Mutations at the interface of a minibinder and a barstar domain

The surface that the binder covers is a mostly helical patch, edged by loops, on a barstar (barnase inhibitor) domain-containing protein from Eubacteriales. It is rich in acidic residues, with several aromatic side chains among them.

Target sequence: MKKEKIITLDLTGCKYLGEIHQRIKKAFDFPDFYGENWSAFDDLLWSECDADKVIVLGEKAVSEELRPSVKMIYKILKEFQEHCAKYDEQVEIEIRS

Starting minibinder, 63 residues: MKLKRYLKMVAHVAKYIPEFIEFFRENPGDADYVMYYFSSNPKYGLTKYDARMLYSLTRDELQ

The predicted pose of the binder on its target:
């Protein structure tokens, strides 16, 4: 029986964009060459991610300046989910405050 | 990438290979634009990831 892989991205307390990308790198276990930008997140997500579920924590505990970054995370994750669903792979995305 | 998804992607996008090559030859040097064209046009039913697969499969022929 295959074990379900769950990734948890905890954004609680992030004040700067660089902190968000470091949280992404750690949560998704991206390699050291991760470019820490949205293009890099997008590229590595489709090529490296084999998670069954992604949980995002602390979206309301980030600074106001980072709200566009949180929206970008959700946009990219939704695009990944829709792509996987096209090929009969279900990726659950759960948003927790 | 999970192997099953990879194989399904290749099988799905392969039918667009001739059109992708033709369109890129009409737009040389602009792989990003070509990939965007194929992923954004609803008639193809391709995600941005599908378009990247198309480029990956054809780039040796796009010299």
């Amino acid at each position: 029986m295959k074990k379900e892989k769950i990734i948890t991205l905890d954004l609680t307390g992030c004040k700067y964009l660089g902190e968000i990308h470091q949280r992404i790198k750690k949560a998704f276990d991206f390699p050291d060459f991760y470019g820490e930008n949205w293009s890099a997140f997008d590229d590595l997500l489709w090529s490296e991610c084999d998670a069954d579920k992604v949980i995002v924590l602390g979206e309301k505990a980030v600074s106001e300046e980072l709200r566009p970054s949180v929206k970008m995370i959700y946009k990219i994750l939704k695009e990944f989910q829709e792509h996987c669903a096209k090929y009969d792979e279900q990726v659950e995305i759960e948003i927790r405050s | 990438m999970k192997l099953k998804r990879y194989l399904k992607m290749v099988a799905h996008v392969a039918k667009y290979i001739p059109e992708f090559i033709e369109f890129f030859r009409e737009n040389p040097g602009d792989a990003d634009y070509v990939m965007y064209y194929f992923s954004s046009n609803p008639k193809y039913g391709l995600t941005k990831y599908d378009a990247r697969m198309l480029y990956s499969l054809t780039r040796d022929e796009l010299q």

All structures and binding effects described here are computed, and none has been measured. Each step mutates the reference, meaning the best design so far. The first reference is the starting minibinder, which cannot be placed reliably on the target.

Step 1 makes K8->M and D50->G, and predicted affinity falls. The mutations remove charges from the binder's first and third helices, but neither design has a dependable pose, so contacts cannot explain the result.

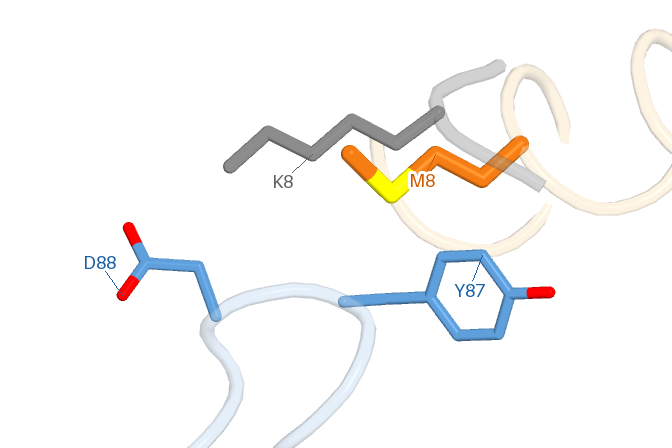
K8->M near target Y87 and D88, with the old side chain in gray, the new one in orange and target residues in blue. Throughout, dashed lines are the polar contacts of just the one model drawn; the text follows the consensus of the predictions, so the two can differ.

Step 2 pairs H12->I with D50->I and also lowers predicted affinity. Hydrophobic side chains replace polar ones on the same helices, and the binder's placement stays uncertain. The starting design remains the reference.

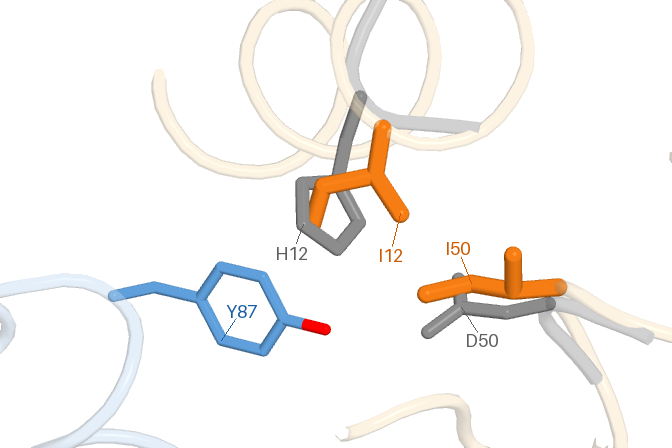
H12->I and D50->I near target Y87, with the old binder laid onto the new pose.

With M9->Q in step 3, predicted affinity rises. The binder now takes a defined position, with Q9 on its first helix resting against target H83 and Y87. Glutamine is about as long as methionine but ends in an amide, which probably suits these polar rings better. This design becomes the reference.

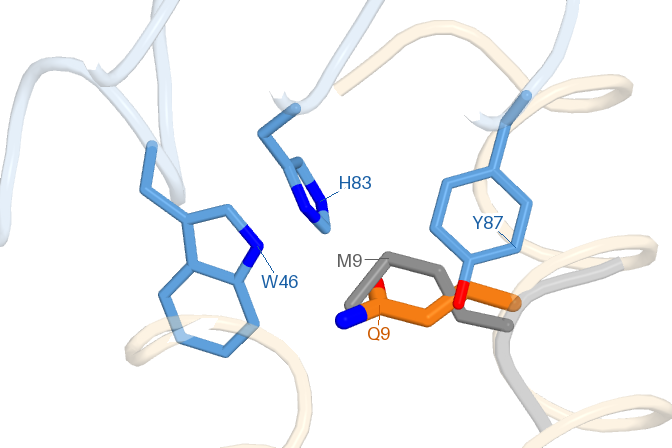
M9->Q with target W46, H83 and Y87.

Step 4 introduces K8->R and Q9->F, and predicted affinity falls sharply. In the reference, binder K8 lies against target Y87 and forms a salt bridge with D88, while binder Q9 meets target H83 and Y87. The mutant has no reliable pose. A phenyl ring may crowd the site that glutamine fills, although the two mutations cannot be separated.

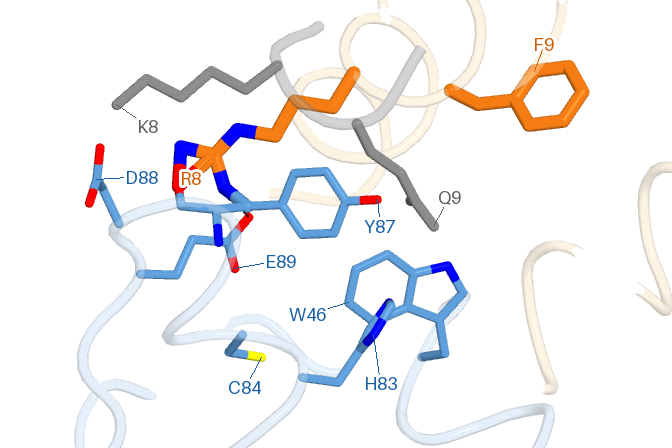
K8->R and Q9->F with target W46, H83, Y87 and D88.

In step 5, D50->V brings a large fall in predicted affinity. Binder D50, on the third helix, makes a salt bridge with target K86 and a hydrogen bond to Y87. Valine can make neither, which may be why the binder no longer settles into a clear position.

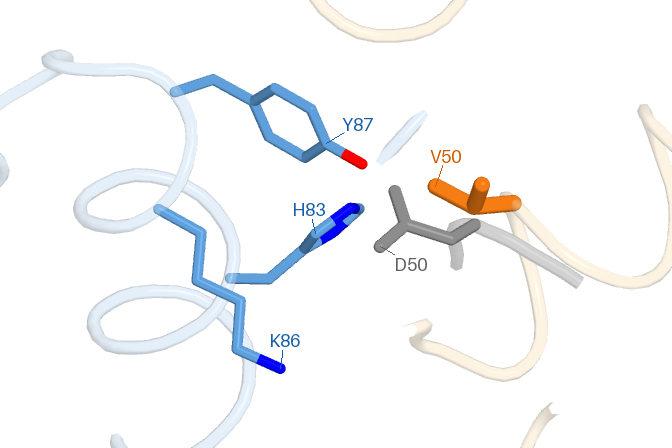
D50->V with target H83, K86 and Y87.

Step 6 tests R5->W, and predicted affinity falls. Binder R5, on the first helix, hydrogen-bonds to the backbone of target C49, lies along C84 and Y87, and pairs with E89. Tryptophan instead leans on target W46, H83 and Y87. Binder K4 and K8 gain contacts with target E89, but binder M1 loses its hold on target W46 and S47. The bulky, rigid ring may displace the binder's N-terminus.

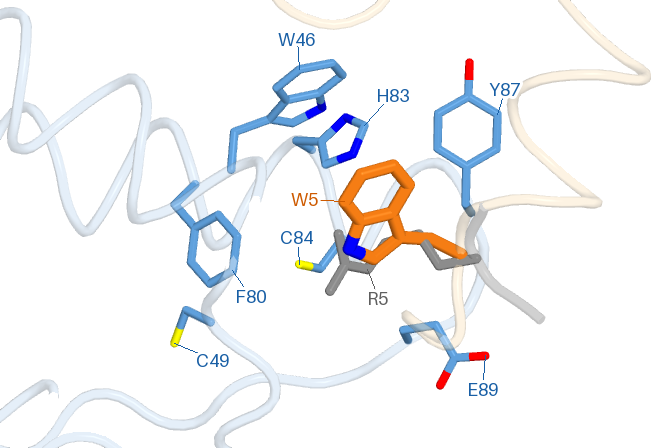
R5->W with target W46, C49, H83, Y87 and E89.

After Y49->F and R52->Q in step 7, predicted affinity falls steeply. Both positions sit on the binder's third helix. Its Y49 hydrogen-bonds to target D42 and nestles among W46, F80 and H83, while its R52 forms salt bridges with target D42 and D43. The mutations remove a hydroxyl and a positive charge facing these acids, and the pose becomes uncertain. Either loss could be responsible.

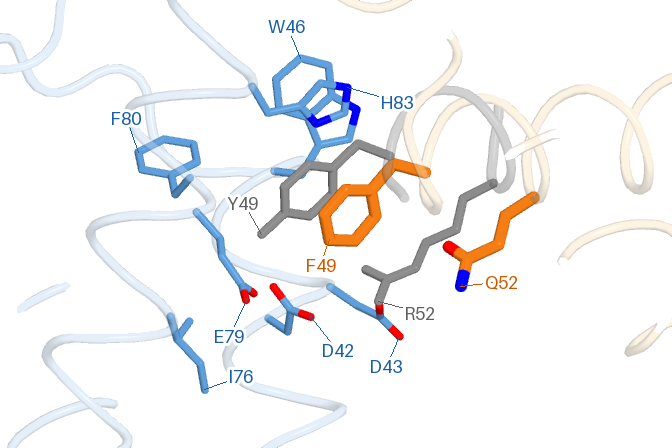
Y49->F and R52->Q with target D42, D43, W46, F80 and H83.

Step 8, S56->Y, leaves predicted affinity about level. The serine, further along the third helix, has no lasting contact with the target, whereas tyrosine reaches target W46. Binder R5 also meets target F80. The added contacts bring no evident benefit, and the mutation is not kept.

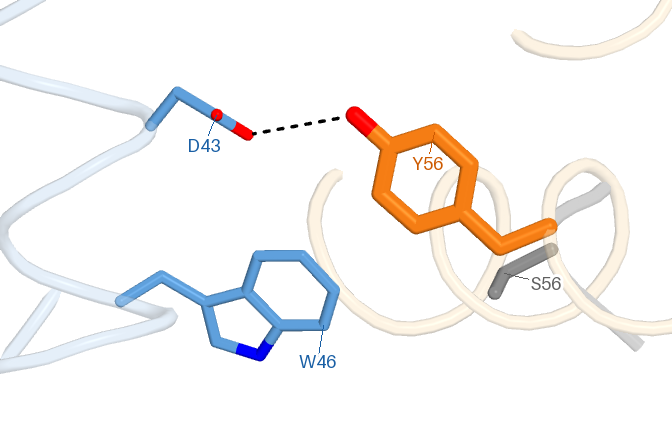
S56->Y with target D43 and W46.

R52->H, in step 9, lowers predicted affinity. Arginine rests on target W46 while pairing with D42 and D43, but histidine only grazes D43 and W46. Being shorter and mostly uncharged, it is probably a poor partner for these acids.

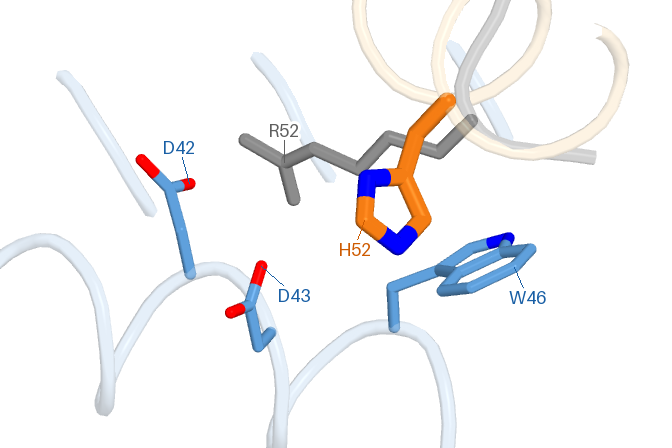
R52->H with target D42, D43 and W46.

Step 10 combines V13->A with D50->I, and predicted affinity falls. Alanine gives up the valine's faint contact with target Y87. Isoleucine sits against target H83 and Y87 but lacks the aspartate's bonds to K86 and Y87, a plausible cost. Elsewhere, binder Q9 and H12 gain hydrogen bonds, while binder M1, K48 and Y49 lose contacts. The contacts do not settle why this pair does less harm than D50->V.

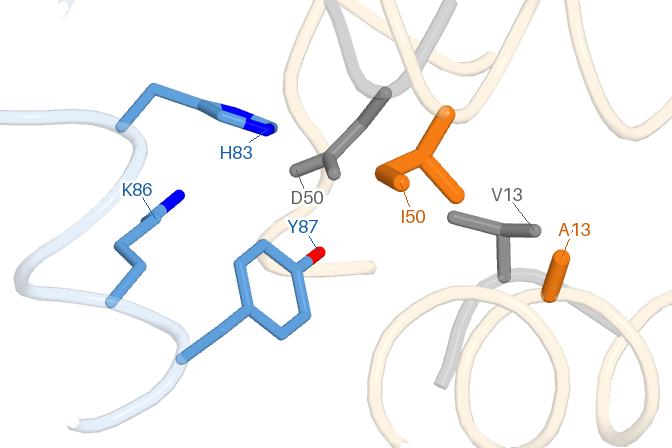
V13->A and D50->I with target H83, K86 and Y87.

Step 11 makes R52->G, and predicted affinity falls a long way. Glycine has no side chain to offer target D42, D43 or W46, and no trustworthy pose remains. Its flexibility may also weaken the binder's third helix. The reference still carries only M9->Q.

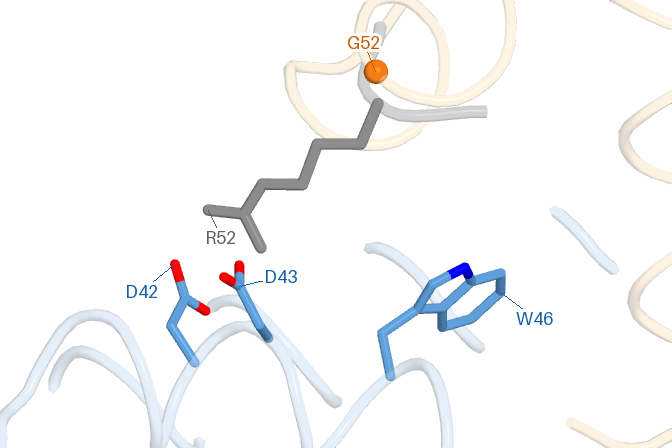
R52->G with target D42, D43 and W46.

Step 12 tests R5->S, and predicted affinity rises. Serine gives up the arginine's salt bridge with target E89 but hydrogen-bonds to that residue and to the backbone of target Y87. Binder M1 leaves target S47, forms backbone hydrogen bonds with W46 and C49, and touches H83. Since arginine had bonded to C49 itself, the small side chain seems to make room for the binder's N-terminus. The mutation joins the reference.

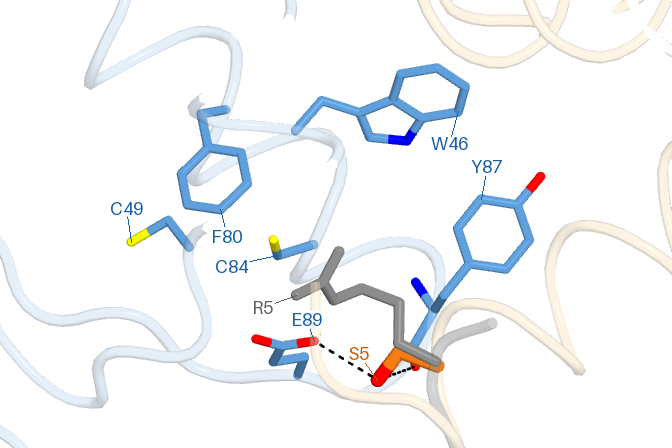
R5->S with target W46, C49, Y87 and E89.

Step 13 repeats R52->H on this new reference, and predicted affinity again falls. Histidine lies against target W46, but the salt bridges with D42 and D43 are gone. Contact with the tryptophan apparently cannot replace the charge pairing.

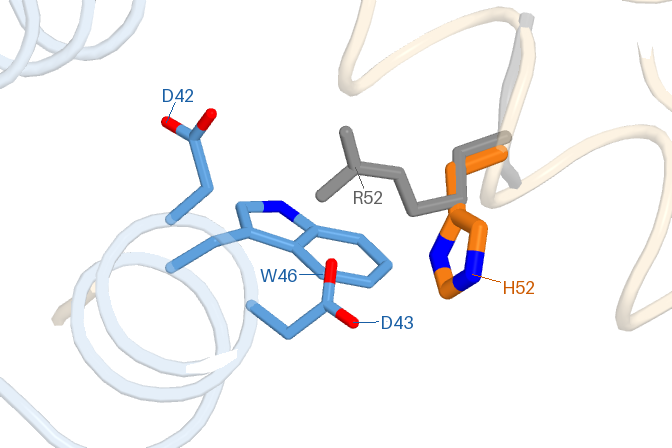
R52->H beside target D42, D43 and W46.

Together, Q9->M and T47->H lower predicted affinity in step 14. In the current reference, binder Q9 hydrogen-bonds to target W46 and H83, whereas methionine only rests on H83 and Y87. Binder T47, in the loop before the third helix, also hydrogen-bonds to target H83, while its replacement bonds to the backbone of target E79. Contacts shift at binder M1 and K2, and binder D50 gains a hydrogen bond to target H83. Losing the original bonds around that histidine may explain the fall, but neither mutation is isolated here.

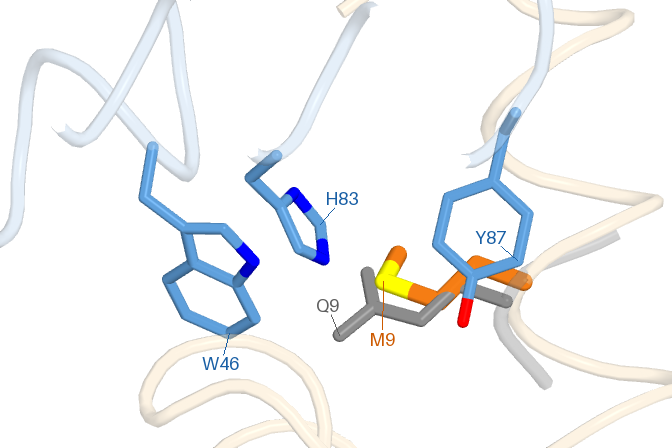
Q9->M with target W46, H83 and Y87.

In step 15, Y6->F and S56->Y raise predicted affinity. Binder Y6, on the first helix, only brushes target W46, whereas phenylalanine settles against both W46 and S47. Binder Y56 also reaches target W46, while binder M1 and S5 lose contacts with target Y87. Fuller burial of the tryptophan is a likely explanation. S56->Y alone was neutral on an earlier reference, so the gain may come from Y6->F or from the combination. Both mutations are carried forward.

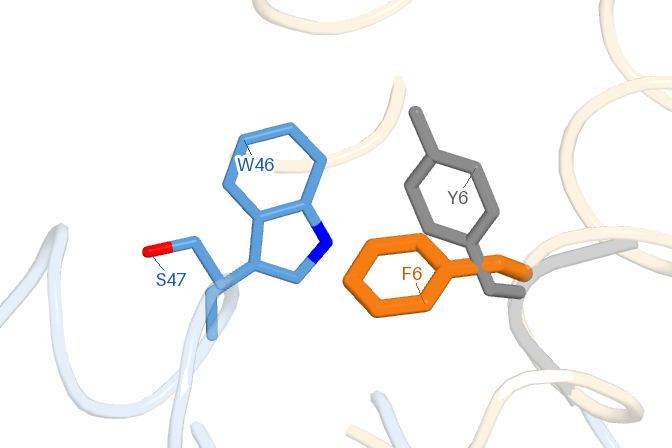
Y6->F with target W46 and S47.

With E22->A in step 16, predicted affinity is essentially unchanged. Neither side chain at this first-helix position keeps contact with the target, and the reference stays as it is.

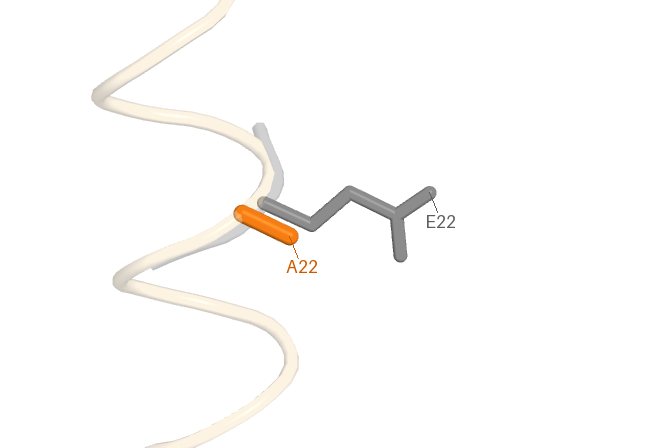
E22->A, with no target residue close enough to be drawn.

The best design is the one from step 15, carrying R5->S, Y6->F, M9->Q and S56->Y. Its predicted affinity is far above that of the start, and its interface is modelled with confidence.

Final sequence: MKLKSFLKQVAHVAKYIPEFIEFFRENPGDADYVMYYFSSNPKYGLTKYDARMLYYLTRDELQ

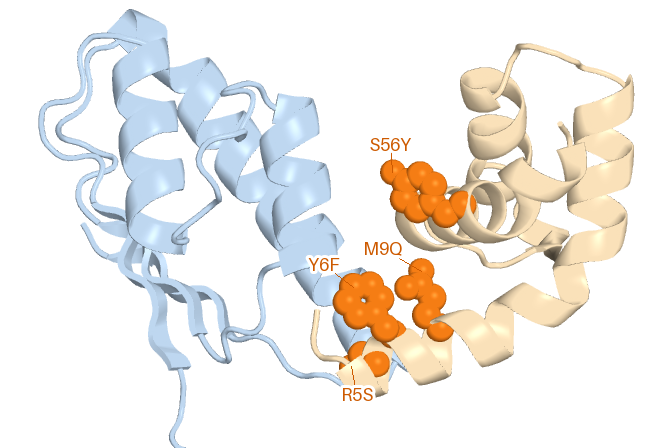
The final complex, with the target in pale blue, the binder in pale orange and side chains that differ from the start as orange spheres.

The predictions favor a binder that surrounds target W46, H83 and Y87 and matches the charges around them. On the binder's first helix, this means glutamine at position 9 to hydrogen-bond among the rings, and a small polar residue at position 5, which appears to let binder M1 bond to the target backbone. Binder F6, Y49, M53 and Y56 supply aromatic and hydrophobic cover for target W46. On the third helix, the predictions favor a long, positive side chain at position 52 for target D42 and D43, and aspartate at position 50 for target K86 and Y87. Binder K2, K8 and K48 pair with target acids, and binder Y49 and T47 hydrogen-bond to target D42 and H83, respectively, though none of these binder residues is tested alone.

The predictions disfavor tryptophan at binder position 5, hydrophobic replacements at positions 9 and 50, and shorter, uncharged residues at position 52. In these models, extra nonpolar contact can accompany a gain around target W46, but it does not make up for losing the polar bonds at binder positions 9, 50 and 52.